Mutations in a nanobody designed against LptC

The target was the bacterial LPS export ABC transporter periplasmic protein LptC.

Target sequence: MNNNIMVKKNFFWVFTFLIIVSLSSCGKEKSEKPKISDKKSFPDQAIENFTLTHTNQGEKEWELEADRAEIYKKEGRTIVQKLKIRFYDQGKITSILTAREGELRSPSGDMEVRGDVVVISEKEGITLKTESLKWDTQRKKIVTDGFVRQEKGDTIITGQGLESDPELEKIVIKKNVKVIHKSP

Starting nanobody, numbered sequentially: QVQLVESGGGSVQAGGSLRLSCAASGSTFRIYFMGWYRQAPGKQRELVAAIYLEDVTDYADFVKGRFTISRDNAKNTVYLQMNSLKPEDTAVYYCKAKVEPDDSDGSFYDYWGQGTQVTVSS

Modelled complex:
Amino acid sequence: MNNNIMVKKNFFWVFTFLIIVSLSSCGKEKSEKPKISDKKSFPDQAIENFTLTHTNQGEKEWELEADRAEIYKKEGRTIVQKLKIRFYDQGKITSILTAREGELRSPSGDMEVRGDVVVISEKEGITLKTESLKWDTQRKKIVTDGFVRQEKGDTIITGQGLESDPELEKIVIKKNVKVIHKSP
Amino acid sequence: QVQLVESGGGSVQAGGSLRLSCAASGSTFRIYFMGWYRQAPGKQRELVAAIYLEDVTDYADFVKGRFTISRDNAKNTVYLQMNSLKPEDTAVYYCKAKVEPDDSDGSFYDYWGQGTQVTVSS
Repeated sequence: MNNNIMVKKNFFWVFTFLIIVSLSSCGKEKSEKPKISDKKSFPDQAIENFTLTHTNQGEKEWELEADRAEIYKKEGRTIVQKLKIRFYDQGKITSILTAREGELRSPSGDMEVRGDVVVISEKEGITLKTESLKWDTQRKKIVTDGFVRQEKGDTIITGQGLESDPELEKIVIKKNVKVIHKSP
Repeated sequence: QVQLVESGGGSVQAGGSLRLSCAASGSTFRIYFMGWYRQAPGKQRELVAAIYLEDVTDYADFVKGRFTISRDNAKNTVYLQMNSLKPEDTAVYYCKAKVEPDDSDGSFYDYWGQGTQVTVSS
């Protein structure tokens, strides 16, 4: 049971062809061909209350829920809105991620999430905030090149760039590291 | 500043039920986590049940199926319904909240309640 995608075939797509007919003069071939915009796209499916479960060796590794998903099958992409991700280890939630939007790539399983990204690990006592975050399936790491704010107890660490396990056990903040101690 | 007030503790016979409540009050804030912890004499404080943003719940293995956490967002209140209580559930139960105050620089703060005693007799 690797994917929970409810398929709803309620989509409309519109092909718009702009045909321009020119009056051509004698002795020359002159025409203006219509162009179809190569930026025009529409999803193959749109799903409300989307859920996707990823397992590894029969155990849940993560589970994603989103208010809305748009699936682009030919591109191997799924765009999700208002998402939450549970990360698991040995059947227990190790961290929760929330974000405004995300993109899942098939078949790799890589993800990028954006907008008010918050990761909470109650086990480690760590809360992480950033603008965007990627899940690297091959390395099993969460990464960003953007600004990050990590909090543990009274200690705030900020910096540019991060790499971590999704459980937030081993966090590396790459550049411009600042440590701030919260006053009581 | 946020204040947490627990209620609903007390004594009950084994097999009975109790419902704990924890109300969060104070200045304007956004709640990221509310949960129940317990501490029995001579033991470390341990998580019992938690509710995160978007009503994501988590339960300790020892209480799953017997306890249910729920939330009333309008009242900033979390509940723990405890059924089929056992003497091993005897402990002080603490409420915890992780909040971001509206006027903060994005900092999170943890608040704890003062605890409520639950006693389950044989």

All structures and effects described here are a model's predictions, plausible but never checked by experiment.

The first mutant carried L53F in the nanobody's CDR2, where the leucine rested against target T98. It was predicted to strengthen binding greatly and became the best design so far. The phenylalanine kept T98 and also reached target I96, V118 and I120, so the larger ring probably covered this mostly hydrophobic strand surface more fully. Elsewhere, nanobody Y37 and Y52 settled against target E122, and D55 took over from E54 as the partner of target K84, while nanobody R30 lost its salt bridge to target D116.

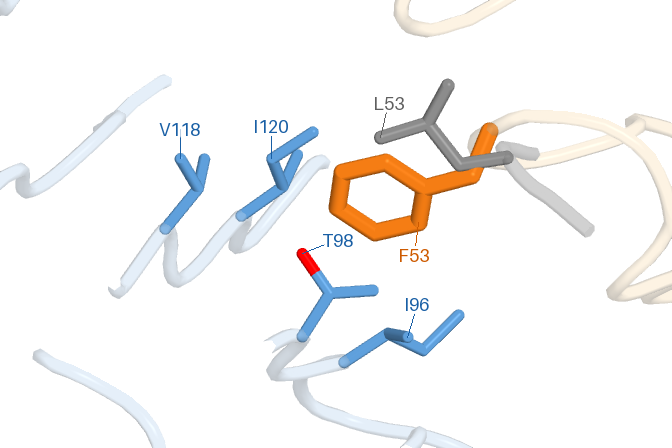
L53F beside target I96, T98, V118 and I120, with the old side chain gray, the new one orange and target residues blue. The close-ups each come from a single predicted structure, whose polar contacts are dashed; only those that persist from model to model count as bonds in the text.

On that background, S107T changed a CDR3 serine that hydrogen-bonded to target R149 and lay against target K182. Computed binding went up, and the design carrying L53F and S107T became the best so far. Threonine kept the same contacts, and the bridge from nanobody R30 to target D116 returned. Its branched side chain may have steadied the loop while preserving the hydroxyl.

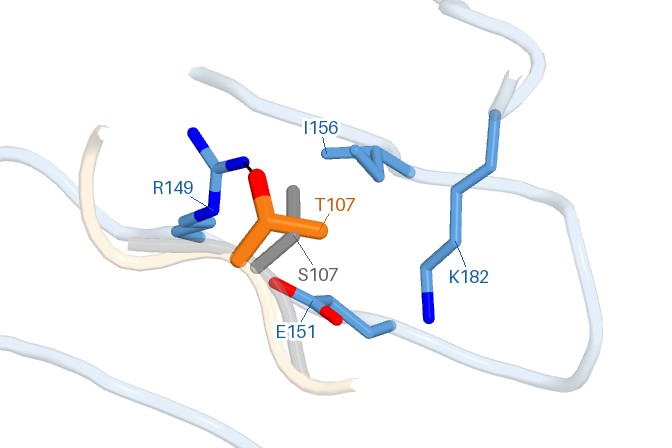
S107T with target R149, E151, I156 and K182.

F53Q put glutamine in place of the CDR2 ring covering target I96, T98, V118 and I120. This was predicted to destabilize the complex severely, so phenylalanine stayed. Glutamine hydrogen-bonded to target T98 and the backbone of V118 but lost the isoleucines, and target K84 switched back from nanobody D55 to E54. The new hydrogen bonds apparently could not make up for the lost hydrophobic burial.

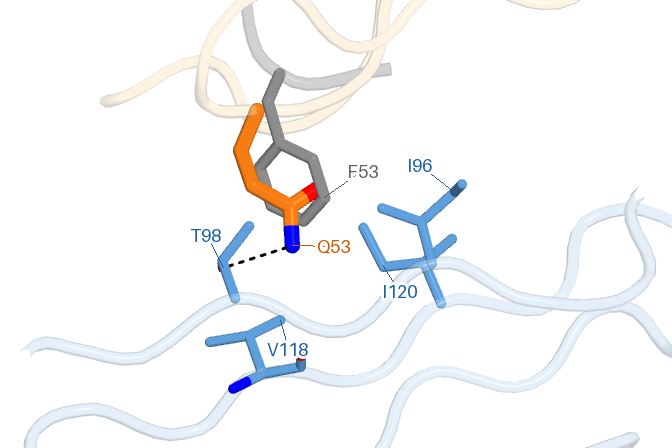
F53Q with target I96, T98, V118 and I120.

E54N altered the neighboring CDR2 glutamate, which had no persistent target contact in the best design so far. The mutant underperformed badly in silico and was dropped. The model could no longer place the nanobody reliably on the target. The glutamate's contacts did not explain this, though its charge may have mattered near target K84.

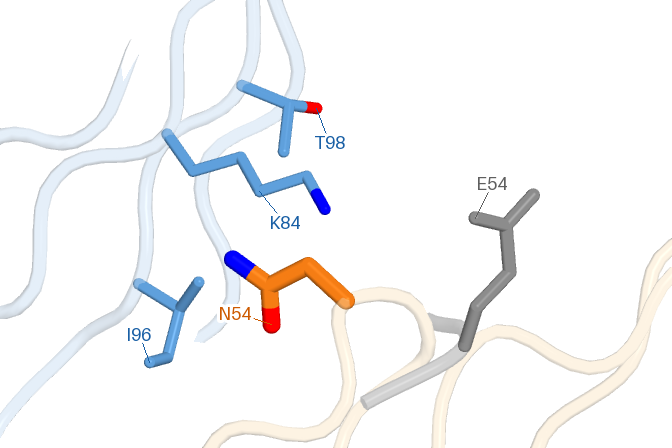
E54N with target K84, I96 and T98.

In CDR3, D110N neutralized an aspartate that also lacked a regular partner on the target. Computed binding was essentially unchanged, and the mutation was not kept. The asparagine found no partner either, although nanobody E54 gained a salt bridge to target K84. The charge at position 110 seemed to matter little.

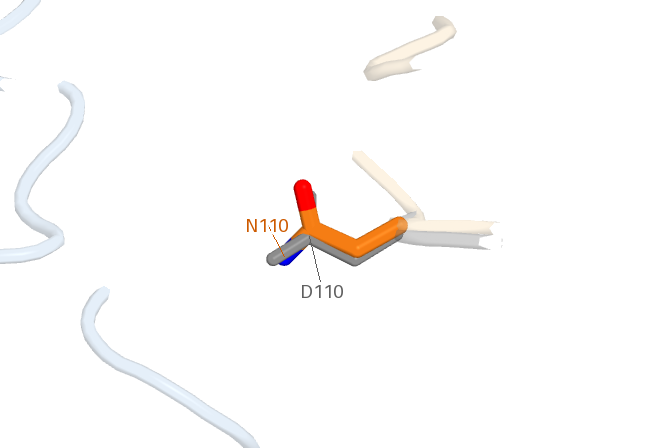
D110N, with no target residue near enough to draw.

D55E lengthened the CDR2 aspartate that formed a salt bridge with target K84. It was predicted to weaken binding, and aspartate was retained. Despite carrying the same charge, glutamate made no lasting target contact, suggesting that the extra methylene put the carboxylate out of register with the lysine.

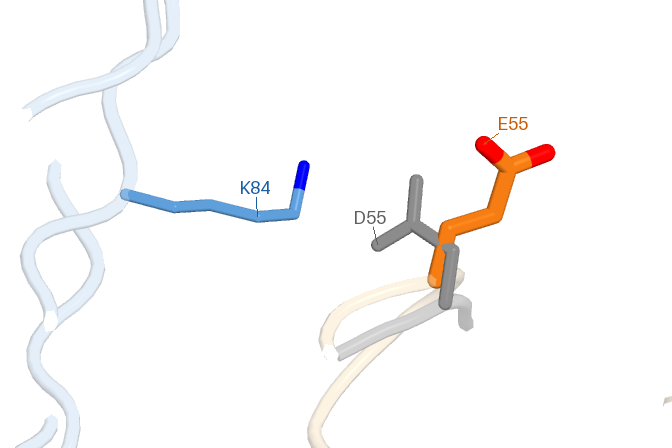
D55E with target K84.

E54W placed a tryptophan at the CDR2 site where glutamate had no consistent target contact. Computed binding fell sharply, and the mutant was set aside. As with asparagine, no reliable binding mode emerged. That a small amide and a large aromatic fared alike pointed to the loss of the glutamate itself, perhaps its charge or its influence on the loop.

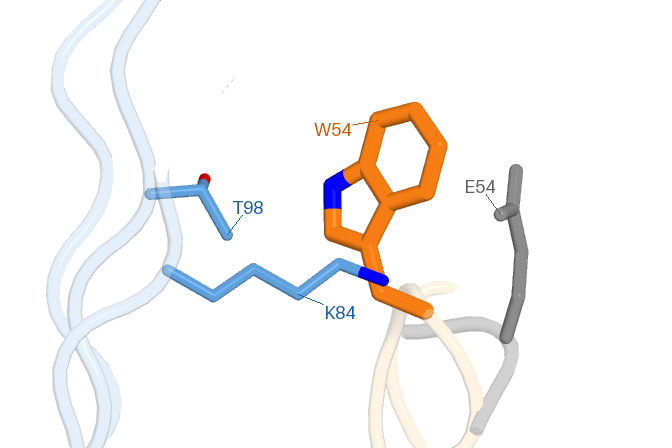
E54W laid onto the earlier design's pose, with target K84 and T98.

In CDR1, R30K exchanged the arginine paired with target D116 for another positive residue. The complex was predicted to be much less stable, so arginine stayed. Lysine held no steady contact with the target, and a new backbone hydrogen bond from nanobody Y59 to target K92 did not compensate. The salt bridge probably depended on the reach and shape of arginine's guanidinium group as well as its charge.

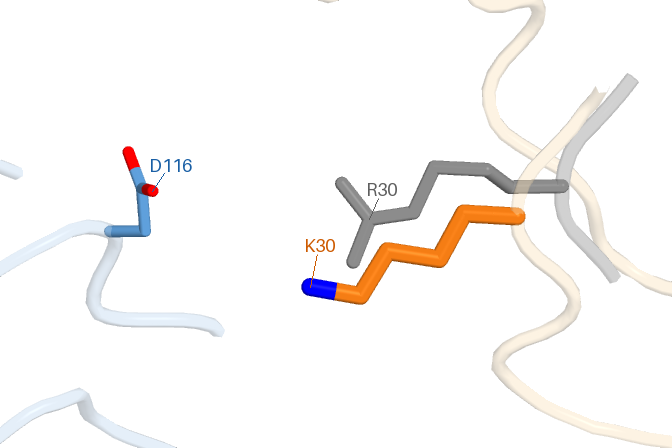
R30K with target D116.

E100Y replaced the CDR3 glutamate that formed a salt bridge with target K129. This mutant underperformed by a wide margin in silico and was discarded. Tyrosine only grazed K129, the bridge from nanobody D105 to target R149 disappeared, and nanobody D55 came near the like-charged target E65. These electrostatic costs likely outweighed new contacts from nanobody G106 to target R149 and from nanobody F108 to target V118.

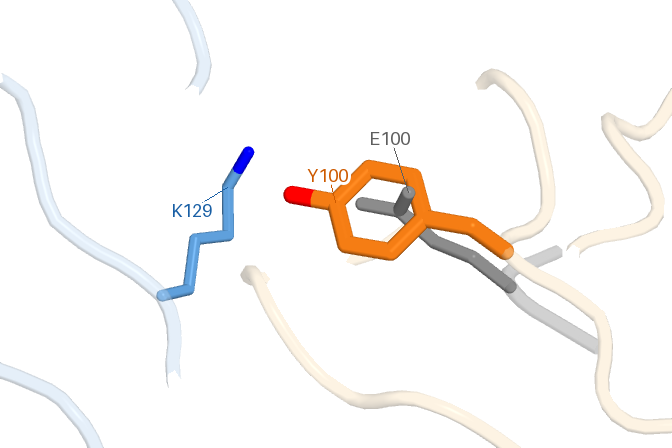
E100Y with target K129.

T57D introduced a charge at a CDR2 threonine that just brushed target I93. Computed binding went down, and threonine was kept. Aspartate made only glancing contact with target R86 and I93, while nanobody Y32 lost target V118 and nanobody R30 approached the similarly positive target K129. The carboxylate may have disturbed the fit without earning a salt bridge.

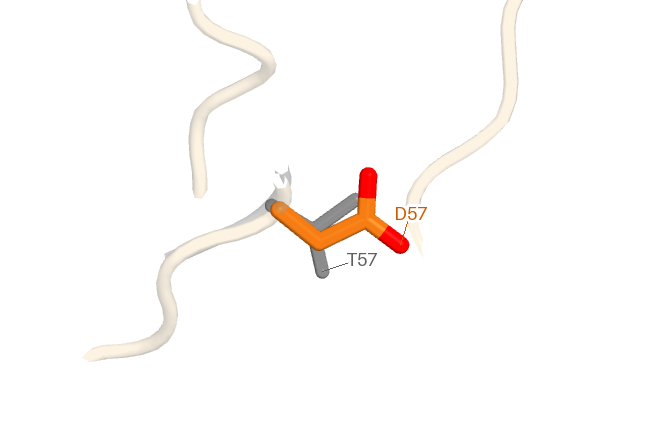
T57D, with no target residue close enough to show.

F33L changed the CDR1 phenylalanine lying against target E122. The mutation was predicted to destabilize the complex and was not carried forward. Leucine still touched E122, so the contacts gave no clear explanation, although a flat ring may have fitted the space better.

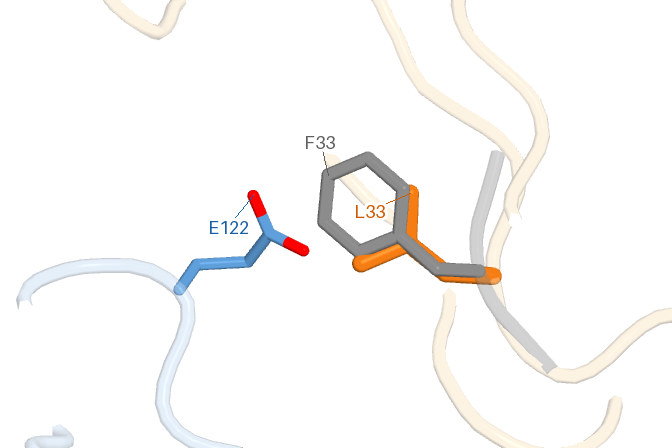
F33L with target E122.

G106S added a small side chain to a CDR3 glycine in light contact with target K129, R149 and E151. The mutant performed about the same in silico, leaving the best design so far unchanged. Serine made a backbone hydrogen bond to R149. There appeared to be room for a small residue, but little to gain from it.

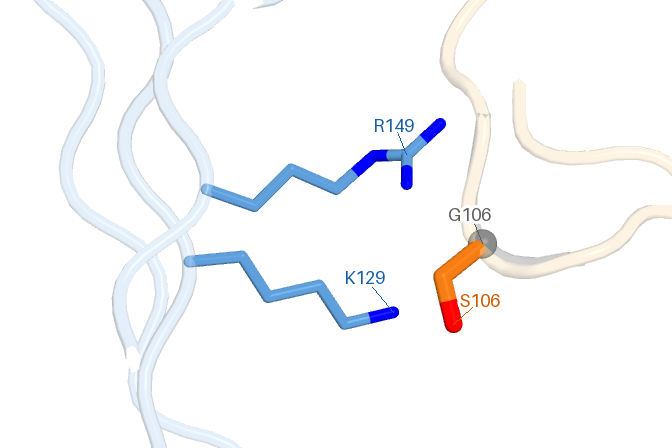
G106S with target K129 and R149.

R30L put a hydrophobic residue in place of the CDR1 arginine that bridged to target D116. It was predicted to weaken binding greatly and was rejected. Leucine, like lysine, made no sustained target contact, which supported the idea that this pairing relied on arginine in particular.

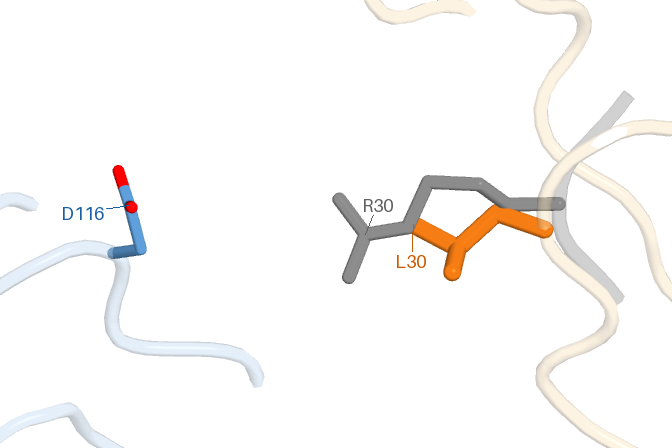
R30L with target D116.

With G106W, tryptophan replaced the CDR3 glycine that skimmed target K129, R149 and E151. Computed binding dropped steeply, and glycine remained. The model found no dependable arrangement for the complex. Since serine had been tolerated, the indole's bulk was a likelier cause than a strict need for glycine.

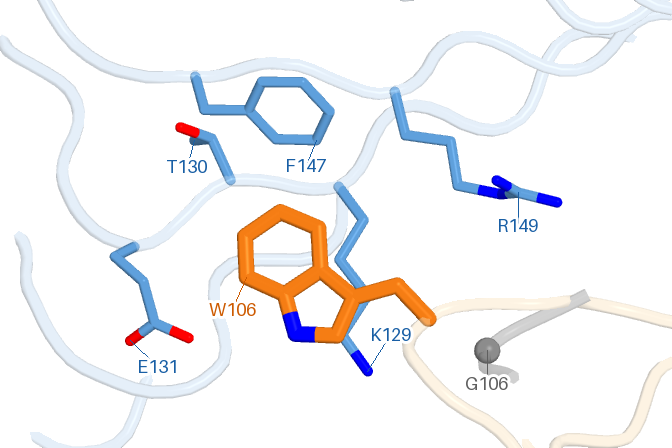
G106W with target K129, T130, E131, F147 and R149.

F108V shrank a CDR3 residue that lay against target T127, K129 and E151 and made backbone hydrogen bonds to target E151 and K182. It outperformed the best design so far in silico and was kept. Valine gave up T127 and K129 but retained the hydrogen bonds and the packing with E151, and nanobody Y109 gained contact with target K182. The backbone bonds may have mattered more than the ring, with valine's preference for extended conformations helping to present them.

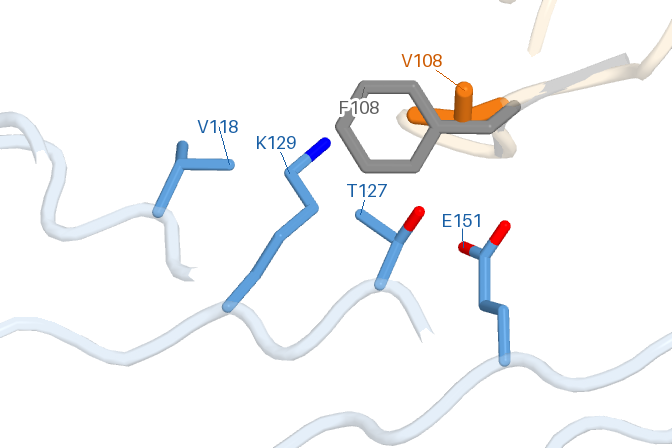
F108V with target V118, T127, K129 and E151.

The best design overall combined L53F, S107T and F108V. It was predicted to bind far more strongly than the starting nanobody, with a confidently modelled interface.

Final sequence: QVQLVESGGGSVQAGGSLRLSCAASGSTFRIYFMGWYRQAPGKQRELVAAIYFEDVTDYADFVKGRFTISRDNAKNTVYLQMNSLKPEDTAVYYCKAKVEPDDSDGTVYDYWGQGTQVTVSS

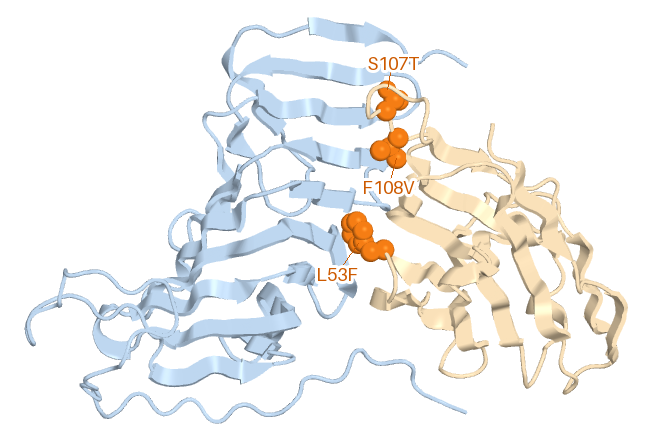
The final complex, with the target pale blue, the nanobody pale orange and the side chains changed by L53F, S107T and F108V as orange spheres.

Against LptC, the predictions favored hydrophobic cover for target I96, V118 and I120, supplied by phenylalanine at nanobody position 53 alongside Y32 and Y52. Around that patch they favored closely matched charges: arginine at 30 for target D116, aspartate at 55 for target K84 and glutamate at 100 for target K129. They also preferred phenylalanine at 33 beside target E122, and glutamate at 54 despite its lack of a steady partner. In CDR3, threonine at 107 and valine at 108 suited the target surface around R149, E151 and K182, provided that position 106 stayed small. The predictions argued against a polar residue at 53, bulk at 106, aspartate at 57 and replacing the salt-bridging residues at 30, 55 or 100. At 30 and 55, even substitutions that kept the charge lowered computed binding.